Side-chain changes in a nanobody designed against NusG

The target is the transcription termination/antitermination protein NusG from Synechocystis sp.: MSFTDDQSPVAEQNKKTPSEGHWFAVQVASGCEKRVKLNLEQRIHTLDVADRILQVEIPKTPIVKIRKDGARVQGEEKIFPGYVLIRMIMDDDAWQVVKNTPHVINFVGSEQKRHYGRGRGHVLPMPLSHGEVERIFRHVDEQEPVVKIDMEIGDHIMVLSGPFKDFEGDVIEVSPERSKLKALLSIFGRETPVELEFTQVEKQN

The starting nanobody, numbered sequentially rather than by an antibody scheme: QLQLVESGGGLVQAGGSMRLSCAASRNITDYIVGWHRQAPGKQRELVAKILYLLAAYADSVKGRFTISRDNTKNTVYLQMNSLKVEDTAVYYCAATHFGRSETYWGQGTQVTVSS

Co-folded model of the target and the binder:
């Protein structure tokens, strides 16, 4: 089965060949992971290496963003920024196709010392095991989406869950890195500062 | 359950190098292991993390610090080169089992970079 067989072919079987090749981590310029994936997938076909470069994936986790207008938008966050995982059968041609893809820095591996010559900084690619990669992909599939929120001080909110459900108040502090905020809630006629998670609140207005 | 012990900290001149070690009491192959640091009066920040062959770094240390691991010794290292006074902090090792949310912390090791 080639890498590009993403449709059920006219083939009579719905099974894949046992996993061939090995998974390699490839370091790319930060922020270029999707561009590298798309470009490499295109180059695999134009350079006729689809029988060696079988799969290109970006390790990501799903998130839910809550915009200022309250809309929930599906998104993704990278588990390890600056990496692309490639399942491939390593040979010189496949190596060069990957290495020469724009924004690729290098394969992850051990620095290979040359006993003779000038190959400083050459990296011997070191594969990840199939089990390690399976755990990475399983973790992504099994994680509940992390809610990312575009919340500002002064926003009016309603609490959706927890002991303060149905109370309303105004945001007085936002801690995006902790996915938490602090709000003054009106509780029995008193304004009470309460720390809440982004998932517990809904922006009003 | 999982115990982490940092070592290798101390006093070093700016521009110098230092290697921190985080020894684990159990196998840590399937843990995300990270180095965090906390300077006086500042919040603890992630410096580097490693899982299998994948490593990530804070922008402030890219190119100067290298995280590595030796699973046969249950140890994770942080090689710190070209040290700056701003790198002065208590450095903590943390480990989170991949697929679980529990995080185990070491007690920290002081790194002081003098000008």
């Amino acid at each position: 089965m080639s890498f590009t067989d993403d449709q059920s072919p006219v083939a009579e079987q719905n099974k894949k060949t046992p996993s061939e090749g090995h998974w390699f981590a490839v370091q790319v310029a930060s922020g270029c992971e999707k561009r590298v994936k798309l470009n490499l997938e295109q180059r695999i076909h134009t350079l006729d290496v689809a029988d060696r470069i079988l799969q290109v994936e970006i390790p990501k986790t799903p998130i839910v963003k809550i915009r200022k207008d309250g809309a929930r938008v599906q998104g993704e966050e990278k588990i390890f920024p600056g990496y692309v995982l490639i399942r491939m059968i390593m040979d010189d041609d496949a190596w060069q196709v990957v290495k020469n893809t724009p924004h690729v820095i290098n394969f992850v591996g051990s620095e290979q010392k040359r006993h003779y010559g000038r190959g400083r900084g050459h990296v011997l690619p070191m594969p990840l095991s199939h089990g390690e990669v399976e755990r990475i992909f399983r973790h992504v599939d099994e994680q509940e989406p992390v809610v990312k929120i575009d919340m500002e001080i002064g926003d009016h909110i309603m609490v959706l869950s927890g002991p303060f459900k149905d109370f309303e108040g105004d945001v007085i502090e936002v801690s995006p890195e902790r996915s938490k905020l602090k709000a003054l809630l009106s509780i029995f006629g008193r304004e009470t500062p309460v720390e809440l998670e982004f998932t517990q609140v809904e922006k009003q207005n | 359950q999982l115990q982490l012990v940092e070592s290798g900290g101390g006093l070093v001149q700016a521009g110098g190098s230092m290697r921190l070690s985080c020894a684990a009491s159990r196998n840590i192959t399937d843990y995300i292991v990270g180095w965090h640091r906390q300077a006086p009066g500042k919040q603890r920040e992630l410096v580097a993390k490693i899982l299998y062959l994948l490593a990530a770094y804070a922008d402030s240390v890219k190119g100067r610090f290298t995280i590595s691991r030796d699973n046969t010794k249950n140890t994770v290292y942080l090689q710190m080169n070209s040290l700056k006074v701003e790198d002065t902090a208590v450095y903590y090792c943390a480990a989170t089992h991949f697929g679980r949310s529990e995080t185990y912390w070491g007690q920290g090791t002081q790194v002081t970079v003098s000008s």

All structures and binding effects described here, however plausible, are computed predictions and not measurements.

Does L51W, in the binder's CDR2, sacrifice binding strength?

Result: Yes, predicted strength drops. Leu51 rests against the target's Phe80, but with tryptophan there the nanobody has no reliable placement on NusG. Both residues are hydrophobic, so the likely trouble is the bulk of the indole ring. The starting design remains the parent, the best design so far and the one each mutant is compared with.

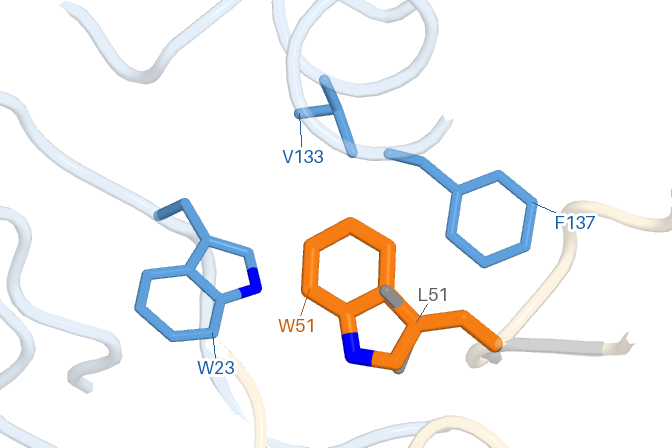
L51W with target Trp23, Val133 and Phe137, the parent overlaid on the mutant's pose; the old side chain is gray, the new one orange and target residues blue. The close-ups each come from a single predicted structure, whose polar contacts are dashed; the discussion ignores those that don't recur across predictions.

How would I32F/Y52F/A55R, spanning CDR1 and CDR2, change the binder's engagement with the target?

Result: It weakens modelled engagement, and the pose becomes uncertain. In the parent, Ile32 has no steady contact, Tyr52 lies against target Glu132 and Ile136 while hydrogen bonding to Arg135, and Ala55 bonds through its backbone to target Tyr83. The mutant removes the tyrosine hydroxyl and adds bulk in two places, any of which could be responsible.

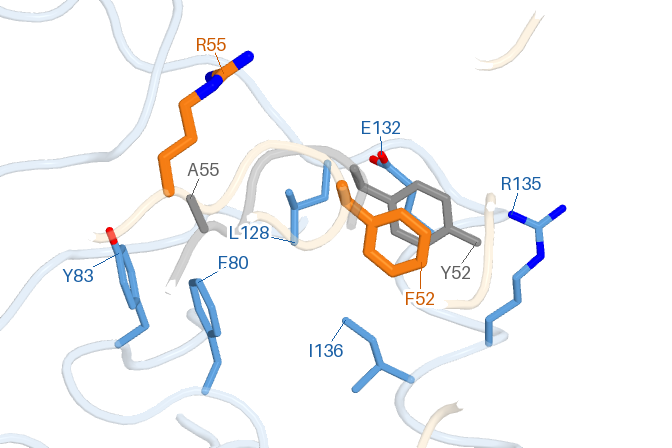
Y52F and A55R with target Phe80, Tyr83, Glu132, Arg135 and Ile136.

What would you expect if L54E were applied to the binder's CDR2?

Result: Expect weaker binding, likely. Leu54 nestles against the target's Phe80 and Tyr83, whereas the glutamate mutant finds no convincing pose. Burying a carboxylate against those rings would mean shedding its water with little in return, which probably explains the loss.

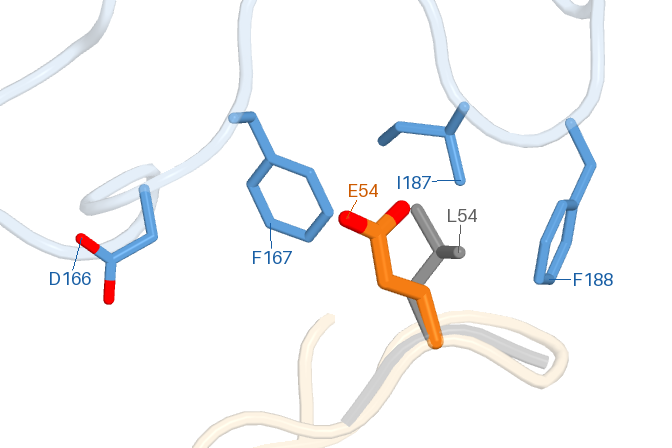
L54E with target Asp166, Phe167, Ile187 and Phe188, the parent overlaid on the mutant's pose.

Does D30Y, in CDR1, cost binding strength?

Result: Yes, predicted binding is weaker. Asp30 sits against the target's Arg135 and forms a salt bridge with it. Tyrosine cannot supply the negative charge, and the mutant's position on NusG is unclear, suggesting that the charge pair helps to locate this loop.

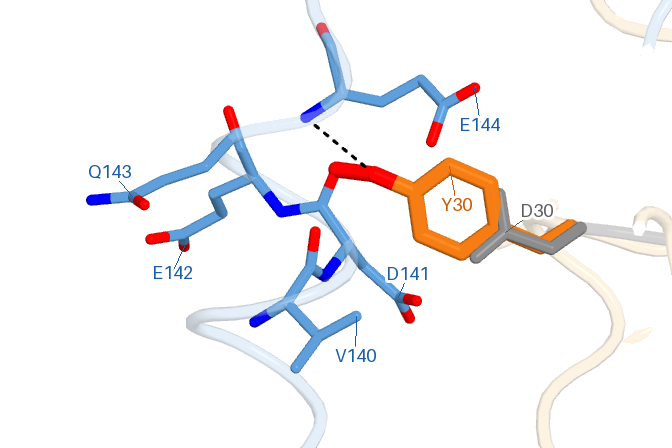
D30Y with target Val140 through Glu144, the parent overlaid on the mutant's pose.

How would K49Q/Y52D/A55W, all in CDR2, alter engagement?

Result: Computed engagement weakens, with no dependable pose. The parent's Lys49 touches target Phe80 and hydrogen bonds to the backbone of Ile79, and glutamine is shorter and uncharged. Aspartate at 52 would put an acid near the target's acidic Glu132, while tryptophan at 55 could crowd target Tyr83. These possible costs cannot be separated.

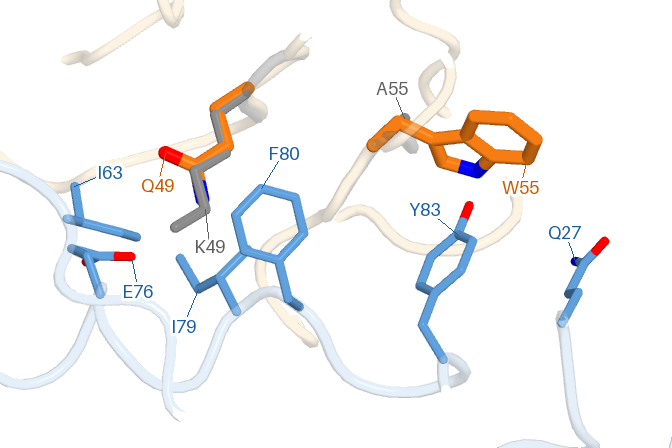
K49Q and A55W with target Gln27, Ile79, Phe80 and Tyr83, the parent overlaid on the mutant's pose.

What would you expect from L54S in CDR2?

Result: Expect weaker binding, probably. Serine is too small and polar to cover target Phe80 and Tyr83 as leucine does, and no clear pose emerges. Since a neutral replacement loses ground just as glutamate does, the shared problem seems to be the missing hydrophobic surface.

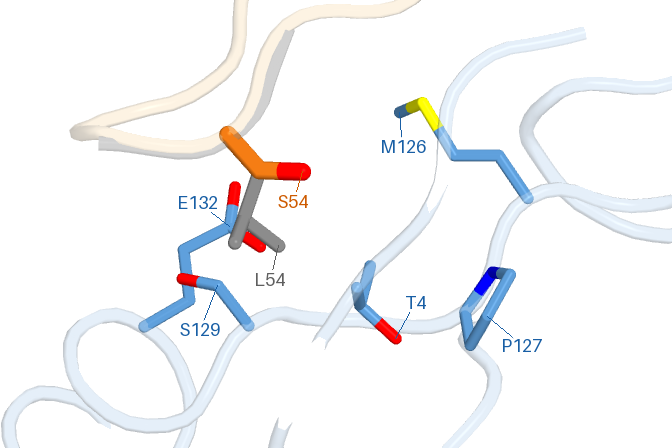
L54S with target Met126, Pro127, Ser129 and Glu132, the parent overlaid on the mutant's pose.

Does L53I/A56N/S101D, across CDR2 and CDR3, sacrifice binding strength?

Result: No, predicted strength improves, and this mutant becomes the parent. Leu53 touches target Met126 and Leu128, while isoleucine keeps Leu128 and trades Met126 for Val108. Asn56 retains alanine's contact with target Phe80 and adds a hydrogen bond to the backbone of Pro81. Asp101 forms a salt bridge with target Lys148, where serine has no steady partner. Each is chemically sensible, but the gain belongs to the three as a group.

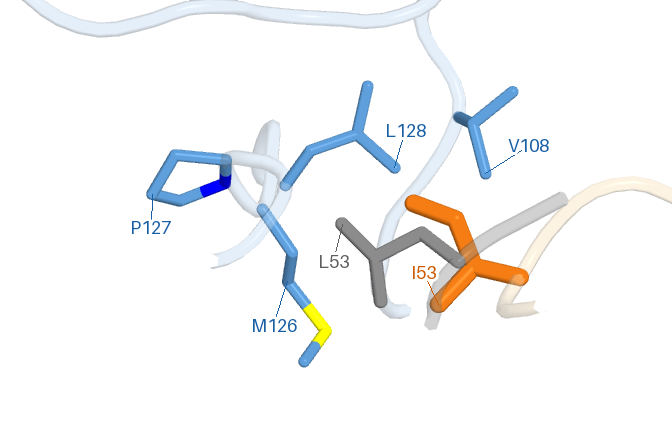
L53I with target Val108, Met126, Pro127 and Leu128.

How would I32W/N56L/R100I, one change in each CDR, affect engagement?

Result: It weakens predicted engagement. Trp32 lies against target Phe80 and bonds to the backbone of Ile79, residues that isoleucine only grazes. Leu56 gives up target Phe80 and the Pro81 hydrogen bond for contact with Tyr83, and position 100 stays peripheral. Elsewhere, the binder's Asp30 and Phe98 lose their packing against target Arg135, as does Lys49 against Phe80. The new contacts may come at the expense of the wider fit.

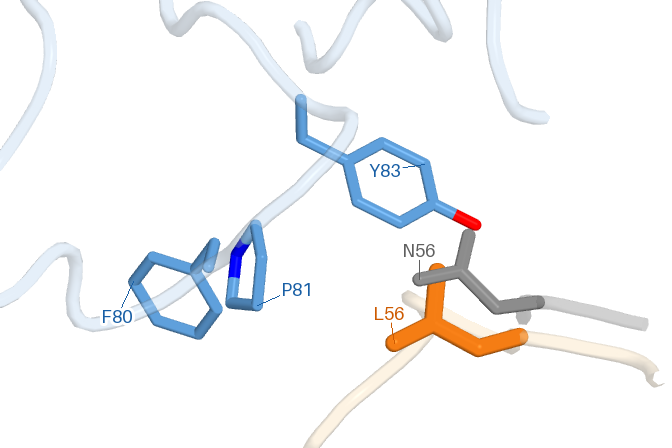
N56L with target Phe80, Pro81 and Tyr83.

What would you expect if Y52N/N56W/G99Y were applied to CDR2 and CDR3?

Result: Expect much weaker binding, with no trustworthy pose. The parent's Tyr52 covers target Leu128, Glu132 and Ile136 and bonds to Arg135, a span asparagine is unlikely to match. Tryptophan replaces the small amide that bonds to target Pro81, and tyrosine replaces a flexible glycine that skims target His139 and Val146. Lost packing and crowding could both contribute.

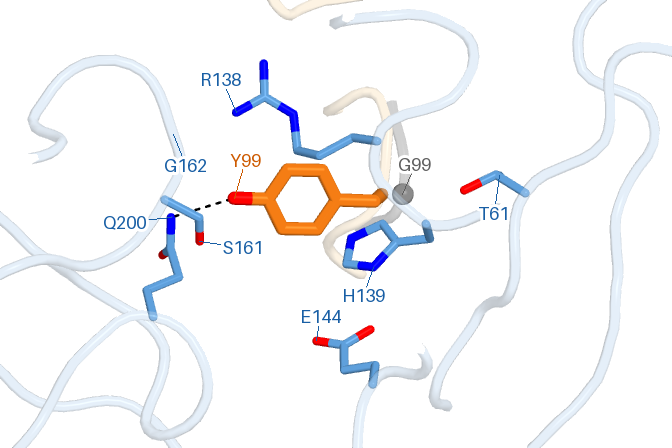
G99Y with target Thr61, Arg138, His139 and Glu144, the parent overlaid on the mutant's pose.

Does L54M, in CDR2, give up binding strength?

Result: No, computed strength improves, and the change is carried forward. Met54 keeps leucine's contacts with target Phe80 and Tyr83 and also reaches Ala25. The binder's Ile32 settles against Phe80 too, and its Asp101 against target Val146. Unlike glutamate or serine, methionine keeps the site hydrophobic, and its longer, more flexible chain probably fits it better.

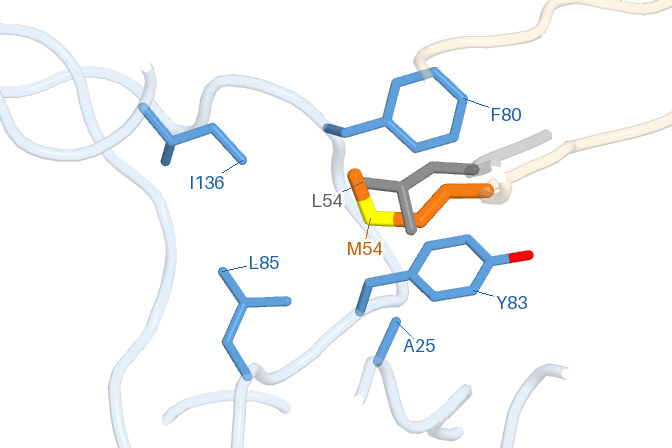
L54M with target Ala25, Phe80, Tyr83, Leu85 and Ile136.

How would E102K, in CDR3, change engagement with the target?

Result: It strengthens modelled engagement, and Lys102 joins the parent. Glu102 has no steady contact, and lysine only brushes the target's Glu177, so direct contacts explain little. Reversing the charge near that acid may turn a longer-range repulsion into an attraction.

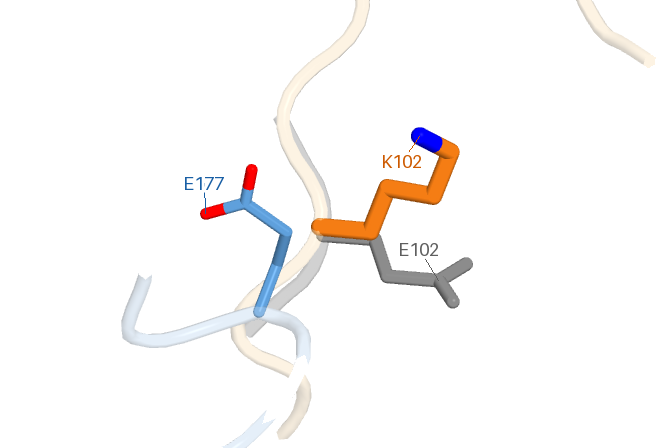
E102K with target Glu177.

What would you expect from I32M in CDR1?

Result: Expect far weaker binding. Methionine touches target Phe80 just as isoleucine does. Elsewhere, the binder's Phe98 loses target Ile136 and Asp101 loses its salt bridge, though other contacts appear, including a hydrogen bond from Tyr52 to target Arg135. These exchanges do not account for so large a drop. Perhaps the more rigid, branched isoleucine helps hold the loops in shape.

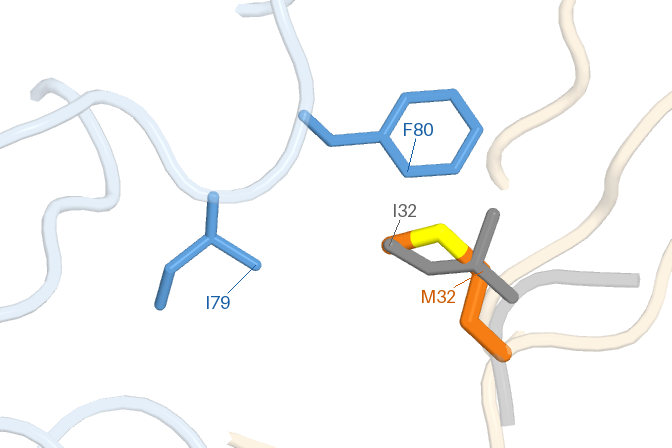
I32M with target Ile79 and Phe80.

Does I50D, in CDR2, sacrifice binding strength?

Result: Yes, predicted strength falls sharply, and the mutant cannot be placed with confidence. Ile50 only grazes target Phe80, so lost contact is an unlikely explanation. It may instead support CDR2 from within the nanobody, where a charged aspartate would be poorly tolerated.

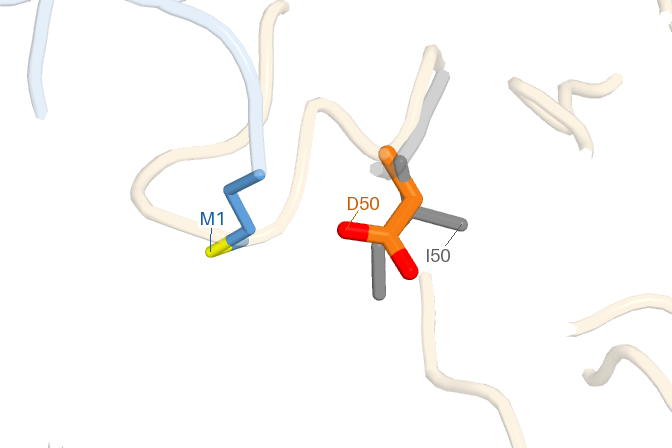
I50D with target Met1, the parent overlaid on the mutant's pose.

How would I53L/A55K/F98I, in CDR2 and CDR3, alter engagement?

Result: Predicted engagement weakens. Leu53 keeps target Leu128 but exchanges Ala25 and Val108 for Met126, while Lys55 preserves the backbone bond to target Tyr83. Phe98 spans target Ile79, Arg135, Ile136 and His139, whereas the smaller isoleucine reaches only Ile79 and His139. The binder's Ile32 and Tyr52 also lose some packing, and Asp101 its salt bridge. Thinner hydrophobic coverage is a plausible cause, though no single change can be blamed.

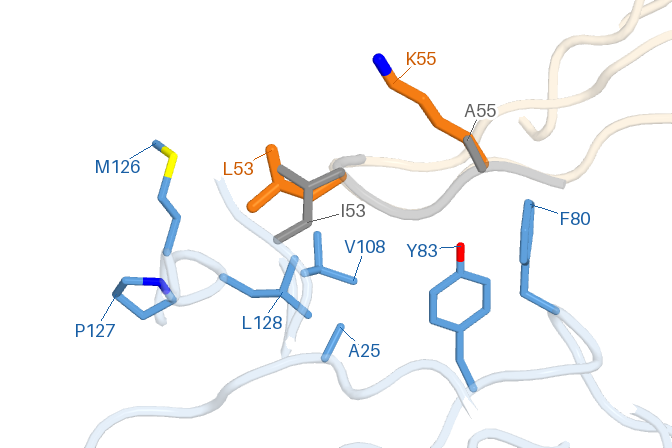
I53L and A55K with target Ala25, Tyr83, Val108, Met126 and Leu128.

What would you expect if A55T were applied to CDR2?

Result: Expect roughly unchanged binding, so the parent keeps Ala55. The hydrogen bond to target Tyr83 comes from the backbone, which threonine offers equally well. The binder's Gly99 gains a backbone bond to target His139, while Ile32, Met54 and Asp101 lose their respective links to target Phe80, Ala25 and Lys148. Individual contacts can evidently come and go with little net effect.

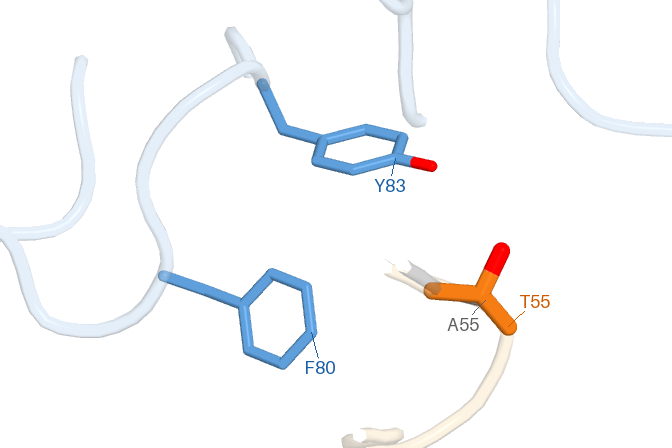
A55T with target Phe80 and Tyr83.

Does D101S, which restores the starting residue in CDR3, cost binding strength?

Result: No, predicted strength is about the same, and the parent keeps Asp101. Aspartate lies against target Val146 and pairs with Lys148, whereas serine merely skims Val146. The salt bridge seems to add little, perhaps because water competes for both charges. This suggests that the earlier triple mutant owes more to L53I, A56N or both.

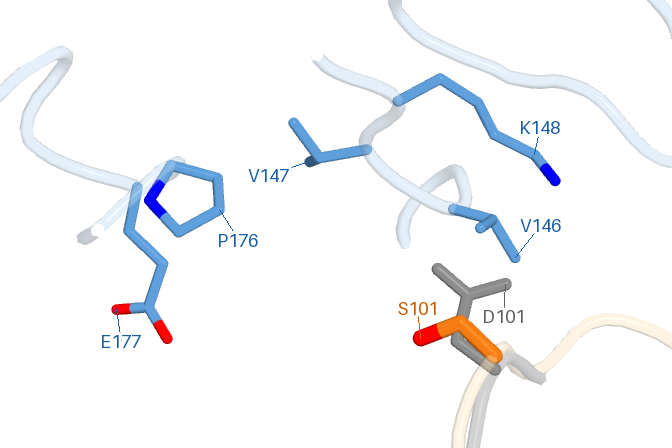
D101S with target Val146, Val147, Lys148, Pro176 and Glu177.

How would F98N, in CDR3, change the binder's engagement?

Result: It greatly weakens computed engagement. Asn98 keeps target His139 and adds a backbone bond to Gln143, but gives up the ring's contacts with Ile79, Arg135 and Ile136. The binder's Ile32, Lys49 and Leu51 pick up target Ile79, while Ile32, Tyr52 and Met54 each lose a packing partner. A small polar amide apparently cannot replace an aromatic ring that bridges a target loop and helix.

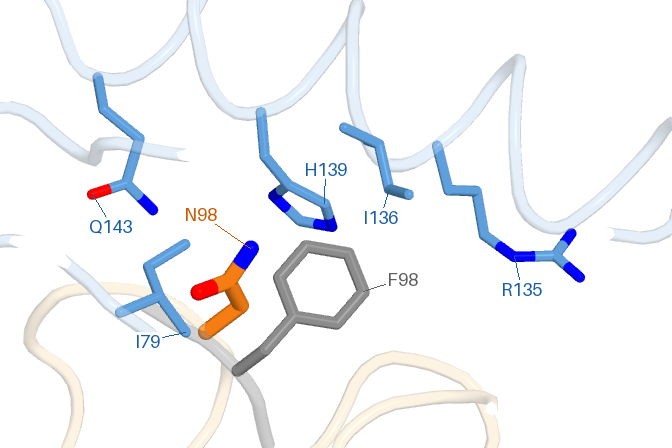
F98N with target Ile79, Arg135, Ile136, His139 and Gln143.

The best design overall carries L53I/L54M/A56N/S101D/E102K. It has a confidently modelled interface and is predicted to bind far better than the start.

Its sequence: QLQLVESGGGLVQAGGSMRLSCAASRNITDYIVGWHRQAPGKQRELVAKILYIMANYADSVKGRFTISRDNTKNTVYLQMNSLKVEDTAVYYCAATHFGRDKTYWGQGTQVTVSS

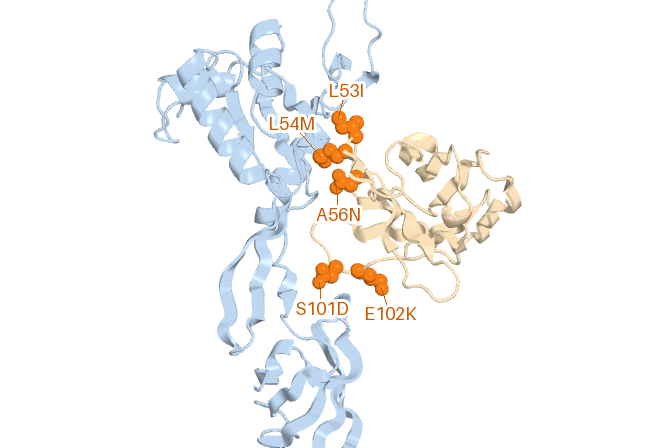
The whole final complex, with NusG pale blue, the nanobody pale orange and the side chains that differ from the start as orange spheres.

The predictions favor a binder that covers a largely hydrophobic surface on NusG. Target Phe80 is its hub, surrounded by the binder's Ile32, Lys49, Leu51, Met54 and Asn56. Position 54 calls for a hydrophobic chain, with methionine ahead of leucine, and position 98 does best with phenylalanine spread across target Ile79, Arg135, Ile136 and His139. Tyr52 and Ile53 cover the area around target Leu128, and Asn56 bonds to the target backbone, although these three are only ever changed in combination.

Among charged positions, the predictions favor an acid at binder position 30, facing target Arg135, and lysine over glutamate at 102, near target Glu177. Position 101 accepts aspartate or serine, and position 55, which works through its backbone, accepts alanine or threonine. The changes to avoid in the binder are glutamate or serine at 54, asparagine at 98, tryptophan at 51 and tyrosine at 30. Ile32 and Ile50 are also best kept, since methionine at the first or aspartate at the second carries a large predicted cost despite how little of the target they touch.